A nanobody against a Tenacibaculum adenosylmethionine decarboxylase

The target is adenosylmethionine decarboxylase from an unclassified Tenacibaculum, possibly a single domain of it: MKRLGYHGLWEINDSPSELLKFEKTIKPFMDAVADTANLTVLSRNFKQFSPYGVTGVFLLSESHLSIHTWPEHGYAALDLFSCKKFNASLIKELIKEHFETETIVFTSIERGLIDRLELKSQ

The starting binder is a nanobody of 112 residues: EVQLVESGGGLVQAGGSLRLSCVASGITLGNNGIAWYRQPPGNERDWVATIVQTVTIYADSVKGRFTVSRDNAKNTLYLQMNSLEPEDTATYYCVDRKNKIWGQGTLVTVSS

Structure prediction before any mutation:
Amino acid sequence: MKRLGYHGLWEINDSPSELLKFEKTIKPFMDAVADTANLTVLSRNFKQFSPYGVTGVFLLSESHLSIHTWPEHGYAALDLFSCKKFNASLIKELIKEHFETETIVFTSIERGLIDRLELKSQ
Amino acid sequence: EVQLVESGGGLVQAGGSLRLSCVASGITLGNNGIAWYRQPPGNERDWVATIVQTVTIYADSVKGRFTVSRDNAKNTLYLQMNSLEPEDTATYYCVDRKNKIWGQGTLVTVSS
């Protein structure tokens, strides 16, 4: 079977609000994820919300990496879609340390299952 | 008991370099996330860098100038600081954030 992409979704819960408020904290984390996964960043776009909260989107040669933070809920959503496999366990450890939380829910989705589309009779 | 002891601070001219050390006891640095923080005079503590396994995350203000490295045999973490600027003047701390253990700090003064 072939897959065209790997989509990792991390629900980051119970993070101290201060760590989720500003781009200056979020951008270095996203850079580290891209570097660790050997991803090539083509552009970086951030929106700093008032008074707090950040949306960050990296366009990658390998697709995209994005984060949305809700400091008031201690929550962030991290998305990585890549045509290359990535080390989800290492990314989880980066999240734990950078965002000071153990409460992380990870979902992995394989995209573009081309060979499976031949089983359409189901 | 876990202890972290920083050393290597001092006075250095702008553009210069300095290497800080953080010696750990009571904990093995290997897989633990350890961070460097700094506190400029009269200001709040600023995060500088965090090493997690083989990966280091740097604050944008120091990326490209500072490098974290580790010597597992000596249970020691290093912060190599190059191209120092007066704004880097601070007391530098190494920190185990999970266990909330802070070192005593080492003062770095960068003169213009």

Numbering runs sequentially along each chain and follows no antibody scheme. Every structure and binding outcome here is computed, with nothing measured.

The site spans two helical stretches of the target, K27 to T36 and L90 to H98, and a loop bearing E100 and E102. The binder's CDR2 lays V52, Q53, V55 and I57 across the helices, while its framework W47 and D60 meet target P28 and K27, respectively. In CDR3, R97 and K98 face the acidic loop. Both chains have a residue 97 at the interface, so let's keep an eye on whose is whose. We edit the running best each time, beginning with this design.

1. V55D with R97E has a strongly negative predicted binding outlook. Binder V55 rests against target T36, L90 and L94, and R97 forms a salt bridge with target E100. After the edits, the model cannot place the binder reliably. An acid beside leucines and an acid facing a glutamate are both plausible causes.

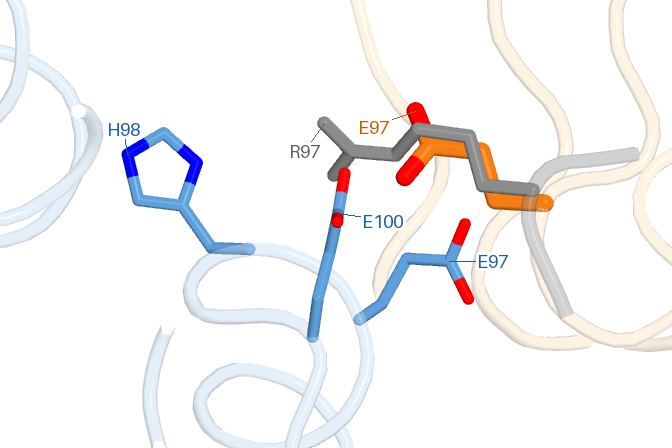
R97E, laid onto the earlier pose near target E97, H98 and E100, with the old side chain gray, the new one orange and target residues blue. Only one of the repeated predictions is pictured each time, with dashes for its possible hydrogen bonds; some don't hold up in repeat predictions, and the text doesn't count them.

2. Judged against the running best, R97K confers improved predicted binding. Like the arginine, the lysine hydrogen-bonds to the backbone of target E97 and lies against E100, forming a salt bridge with it. The contacts match, so they don't explain the gain. We carry K97 forward.

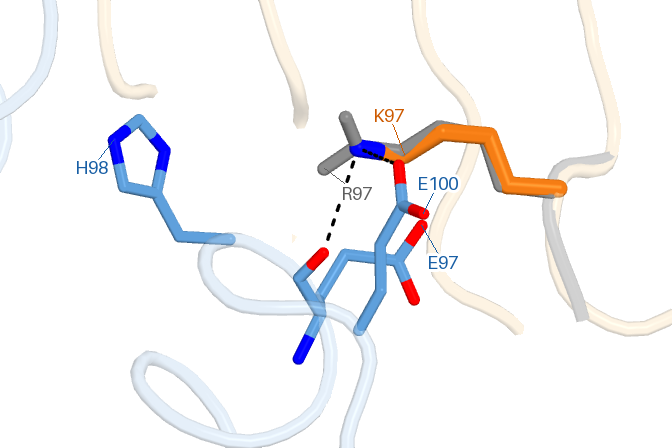
R97K with target E97, H98 and E100.

3. The binder with Y58V and K97H should bind far less avidly than the running best. Y58, in CDR2, only grazes target P28, while K97 pairs with target E100. The variant has no trustworthy pose. Histidine is shorter than lysine and mostly uncharged, so it may forfeit the salt bridge, though the valine could also contribute.

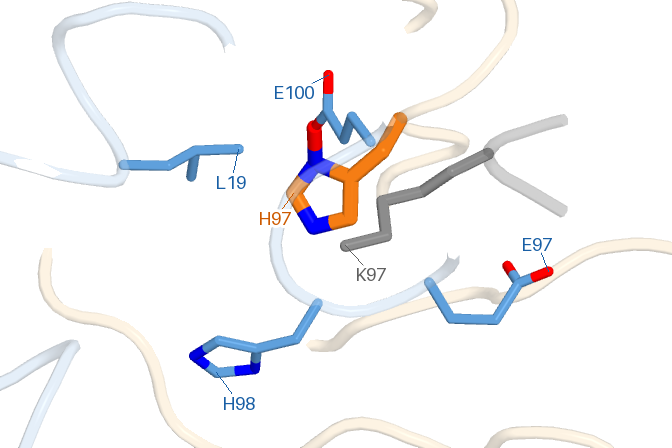
K97H with target L19, E97, H98 and E100.

4. Against the running best, the Q53L, T54D and K97R variant loses heavily on predicted affinity. Binder Q53 leans on target L90, and T54 just brushes it. The new complex is too uncertain to read. Arginine at 97 gives a workable pose in the starting design, so suspicion falls on the two CDR2 edits.

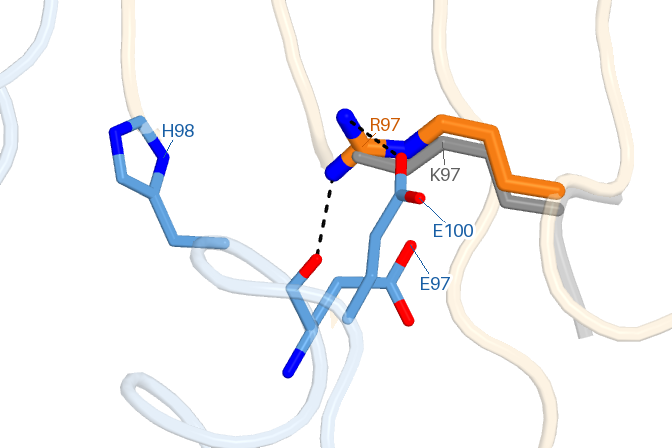
K97R beside target E97, H98 and E100.

5. In the modelled complex, the G33T and V52P variant binds much less favorably than the running best. G33, in CDR1, skims target E97, and V52 nestles against target E93, L94 and E97. No dependable arrangement emerges. Proline restricts the backbone and may distort CDR2, but this pair cannot separate the edits.

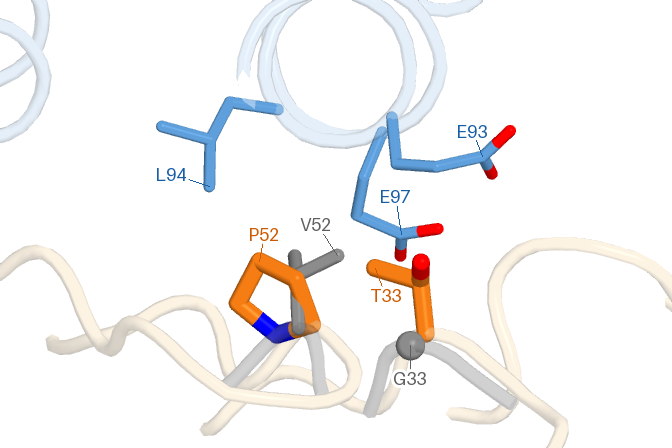
V52P and G33T, laid onto the earlier pose, with target E93, L94 and E97.

6. Two changes are made to the binder, G33P and V55K, and the predicted outcome is a steep decline. The model finds no convincing fit. A long, charged lysine seems ill suited to the valine's place among target T36, L90 and L94. Proline may also strain CDR1 where glycine passes target E97.

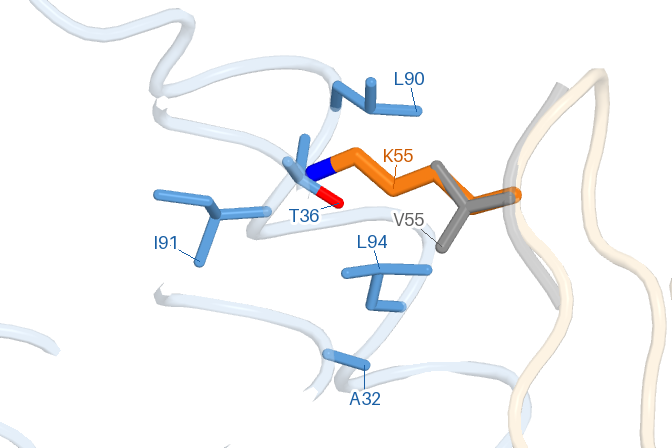
V55K, laid onto the earlier pose, with target A32, T36, L90, I91 and L94.

7. For V52I with Q53Y, the predicted binding outlook is very poor. The original residues sit along the target helix from L90 to E97, and with the replacements the binder's position becomes uncertain. Both edits add bulk, so crowding is one possible reading.

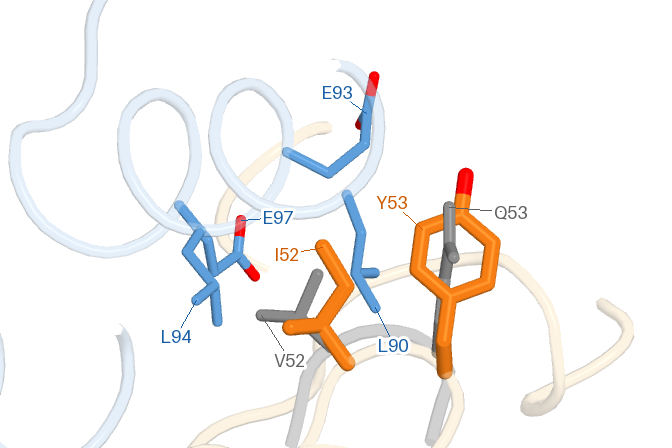
V52I and Q53Y with target L90, E93, L94 and E97.

8. Compared with the running best, T50Y, Q53M and Y58W together confer greatly diminished predicted binding. In CDR2, T50 lies against target E97, Q53 against L90, and Y58 at the fringe near P28. The variant yields no reliable contacts. A tyrosine ring may not fit the threonine's space, although any of the edits could contribute.

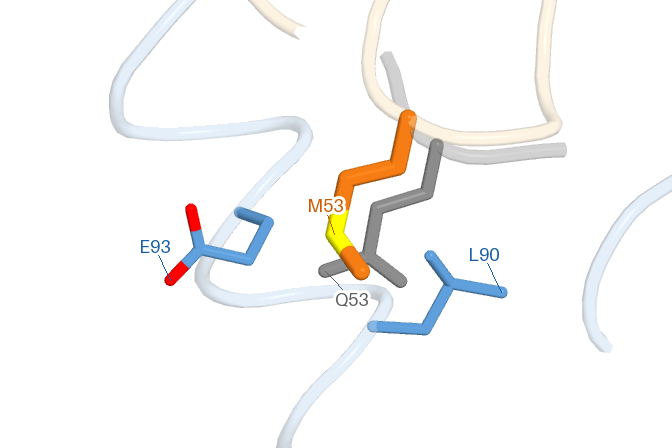
Q53M with target L90 and E93.

9. The binder with G33M and V52T is expected to bind much less avidly than the running best. The model does not settle on a pose. Threonine keeps valine's shape but brings a hydroxyl toward target L94, and methionine adds a long chain where glycine skims target E97. Either might upset the fit.

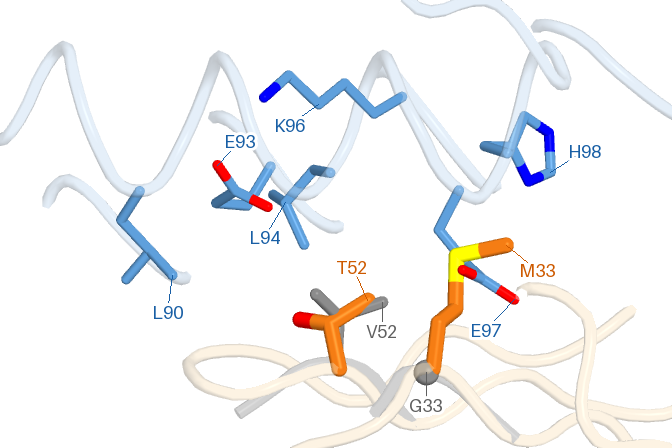
V52T and G33M, laid onto the earlier pose, with target residues including E93, L94 and E97.

10. The T54D and K97R variant loses to the running best on predicted affinity. Binder D54 gives up the threonine's light touch on target L90, while R97 retains the lysine's contacts with target E97 and E100. Undoing R97K may account for some of the loss. Notice that variant 4 differs only by Q53L and fares far worse, so leucine at 53 appears harmful in this background.

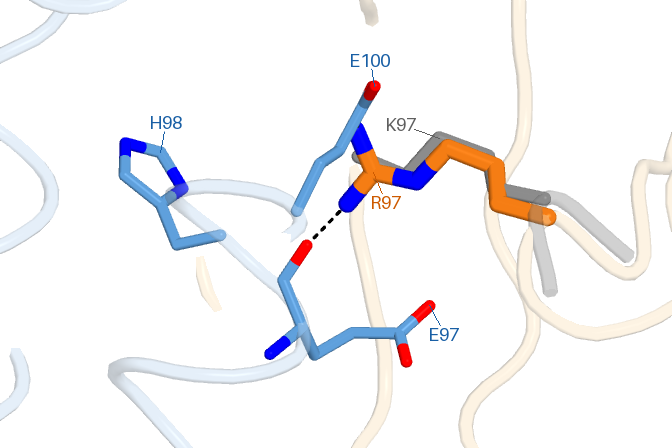
K97R near target E97, H98 and E100.

11. In the computed complex, the I57E variant binds far less favorably than the running best. Binder I57 sits among target P28, A32 and H98, bridging the two helices. With glutamate there, no credible pose remains. This edit stands alone, and the likely lesson is that a largely nonpolar patch cannot compensate for burying an acid.

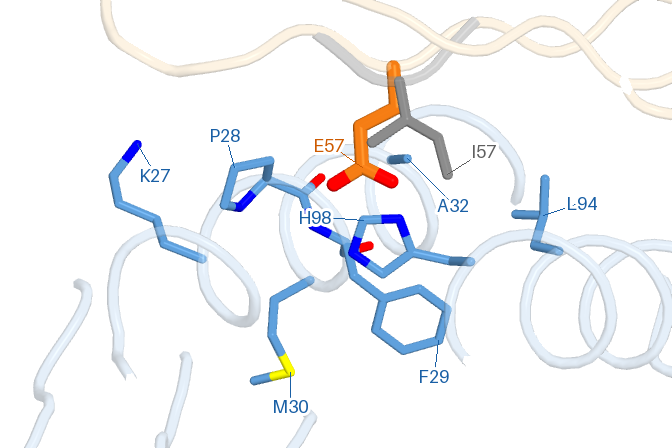
I57E, laid onto the earlier pose, with target residues including P28, A32, L94 and H98.

12. Next come I57K and Y58L, and the predicted outcome for binding is a large decline. The isoleucine's contacts with target P28, A32 and H98 give way to an unresolved interface. The loss of Y58's ring near P28 clouds the reading, but alongside I57E, this suggests that position 57 dislikes either charge.

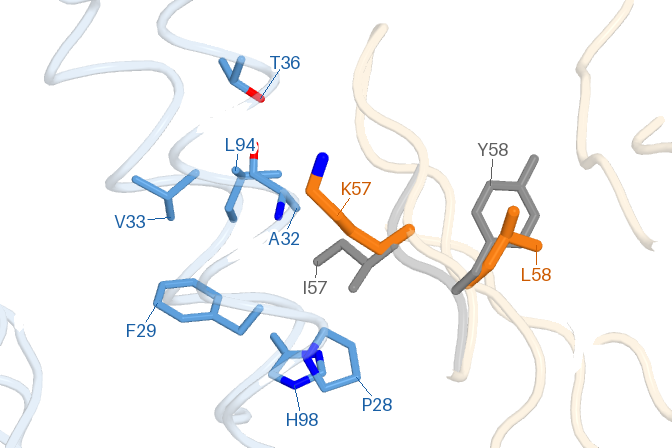
I57K and Y58L, laid onto the earlier pose, with target residues including P28, A32, L94 and H98.

13. I34Y with V55T has a sharply negative predicted outlook. I34, in CDR1, only grazes target E97, and V55 covers target T36, L90 and L94. The variant cannot be placed with confidence. Position 34 usually points into a nanobody's core, where tyrosine may be too large, and threonine makes 55 more polar beside the leucines.

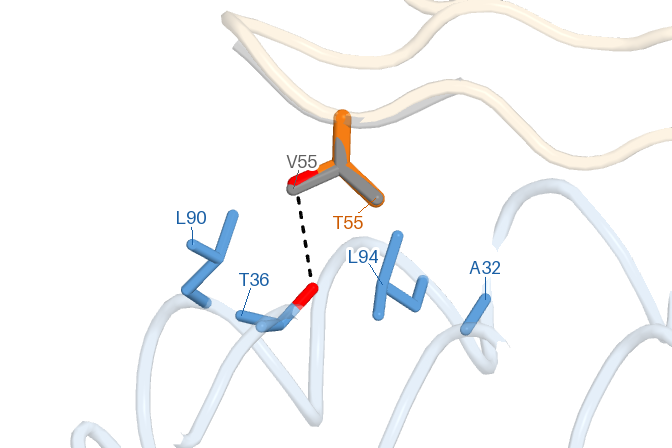
V55T with target A32, T36, L90 and L94.

14. Judged against the running best, I34N with K97R confers much weaker predicted binding. The pose is again unreliable. This variant differs from the starting design only by I34N, which implicates the asparagine. The isoleucine's faint contact with target E97 hardly explains that, so perhaps its real job is supporting CDR1 from within.

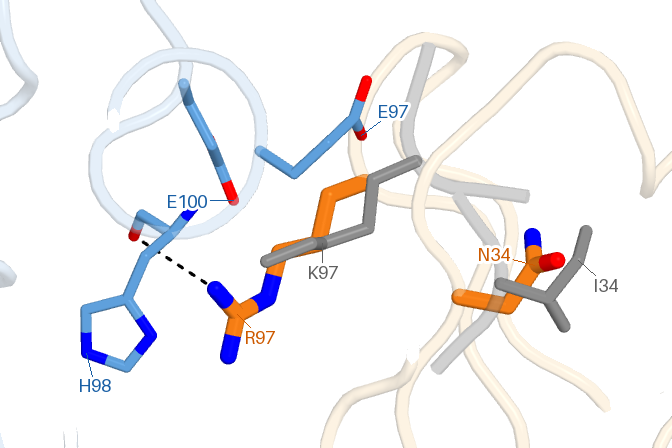
K97R and I34N with target E97, H98 and E100.

15. The binder with G30S, V95W and K97R should bind less avidly than the running best. Binder positions 30 and 95 make no lasting target contact before or after. R97 now forms salt bridges with target E97 and E102, but loses the bridge to E100 and the backbone hydrogen bond. Binder T50 also comes away from target E97. The bulky tryptophan may shift its neighbors, though it is not tested alone.

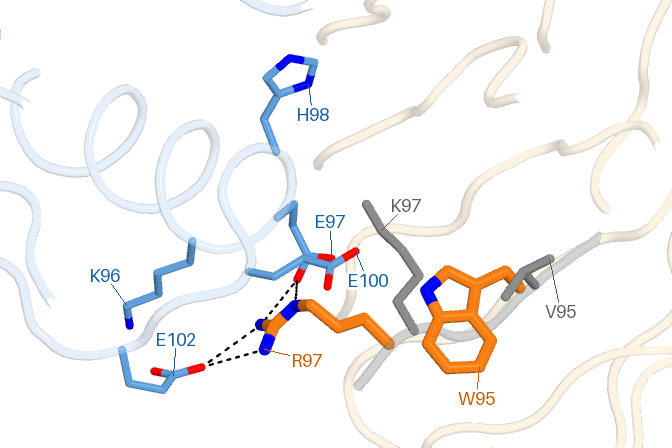
K97R and V95W with target residues including E97, E100 and E102.

16. Against the running best, the T28N, G30S and Q53K variant roughly ties on predicted affinity. The two CDR1 positions stay clear of the target, and K53 leans on target L90 as the glutamine does. A flexible chain with a polar tip seems acceptable here. We keep the running best, whose only edit is R97K.

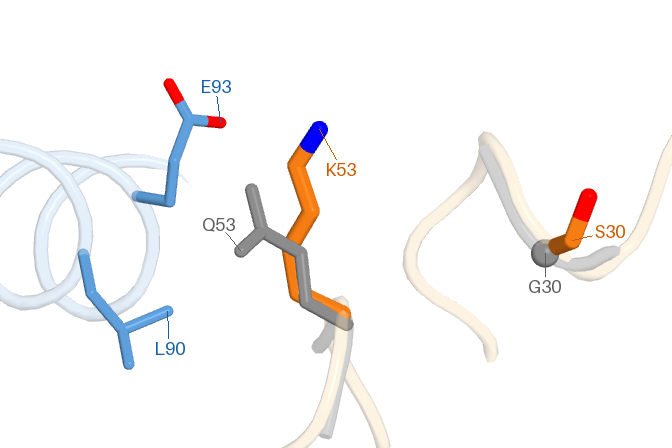
Q53K and G30S with target L90 and E93.

17. In the modelled complex, the N32R and Y58F variant binds more favorably than the running best. Binder R32, like the asparagine, has no steady partner on the target, and F58 grazes target P28 as the tyrosine does. The contacts don't explain the gain, though added positive charge might suit this acidic surface from a distance. We carry both edits forward.

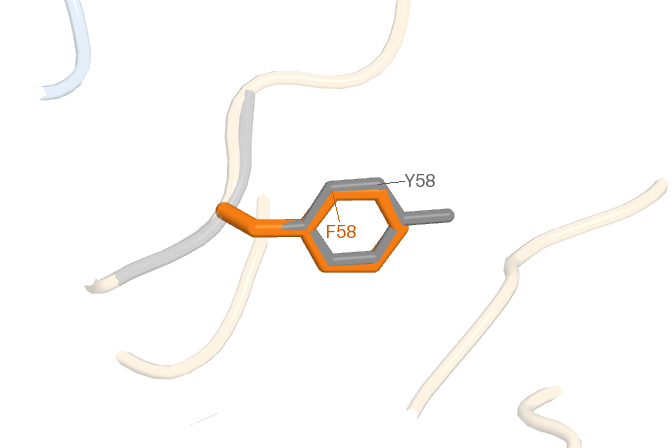
Y58F, with no target residue close enough to be drawn.

18. Three changes are made, G33T, T50S and F58W, and the predicted outcome for binding is an improvement. Binder T33 presses against target E97, which glycine only skims. S50 keeps the threonine's contact with that glutamate and adds a hydrogen bond, while W58 still just brushes target P28. Elsewhere, binder K97 gains a salt bridge to target E97, and I57 reaches target L94. A closer fit around the glutamate is the likely reason, though no single edit can claim it. We keep all three, which also suggests that V52P is the trouble in variant 5.

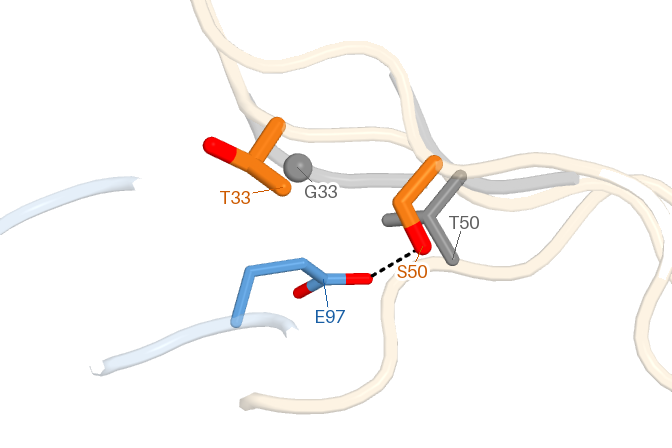
T50S and G33T with target E97.

19. For T33D, the predicted binding outlook is strongly negative. Binder T33 rests on target E97, and with aspartate in its place the model loses any reliable pose. This single edit sets one carboxylate beside another, so repulsion is the natural inference.

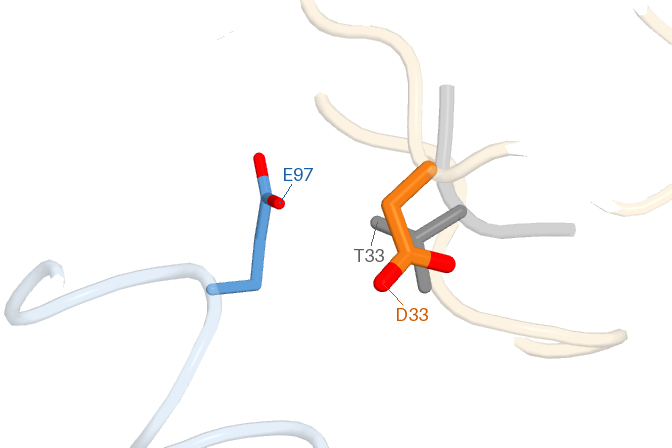
T33D with target E97.

The best design overall is variant 18, which differs from the start by N32R, G33T, T50S, Y58W and R97K. Its modelled interface is confident, and it is predicted to bind far better than the starting design.

Its sequence is: EVQLVESGGGLVQAGGSLRLSCVASGITLGNRTIAWYRQPPGNERDWVASIVQTVTIWADSVKGRFTVSRDNAKNTLYLQMNSLEPEDTATYYCVDKKNKIWGQGTLVTVSS

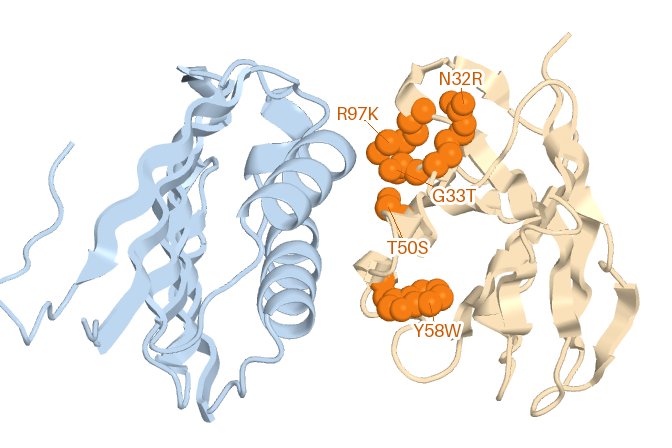
The whole final complex, with the target pale blue, the binder pale orange and side chains that differ from the start as orange spheres.

So what does this target want? Across its helices, the predictions favor compact hydrophobic side chains: binder V52 against target E93, L94 and E97, V55 against T36 and L94, and I57 against P28, A32, L94 and H98. Binder W47 covers target P28 and H98 alongside them. Every variant that alters 52, 55 or 57 is predicted to bind much worse, although only I57E is tested alone.

Around target E97, the predictions favor small hydroxyl-bearing residues at binder 33 and 50. At binder 97 they prefer lysine to arginine, reaching both target E97 and E100. At the other edge, the final model pairs framework D60 with target K27, and K63 with target D31 and D35, though neither binder position is varied.

The rim appears more forgiving, accepting glutamine or lysine at binder 53, aromatic rings at 58 and arginine at 32. The predictions argue against acids facing the target's glutamates, charges on its nonpolar patch, leucine at binder 53 and replacing binder I34.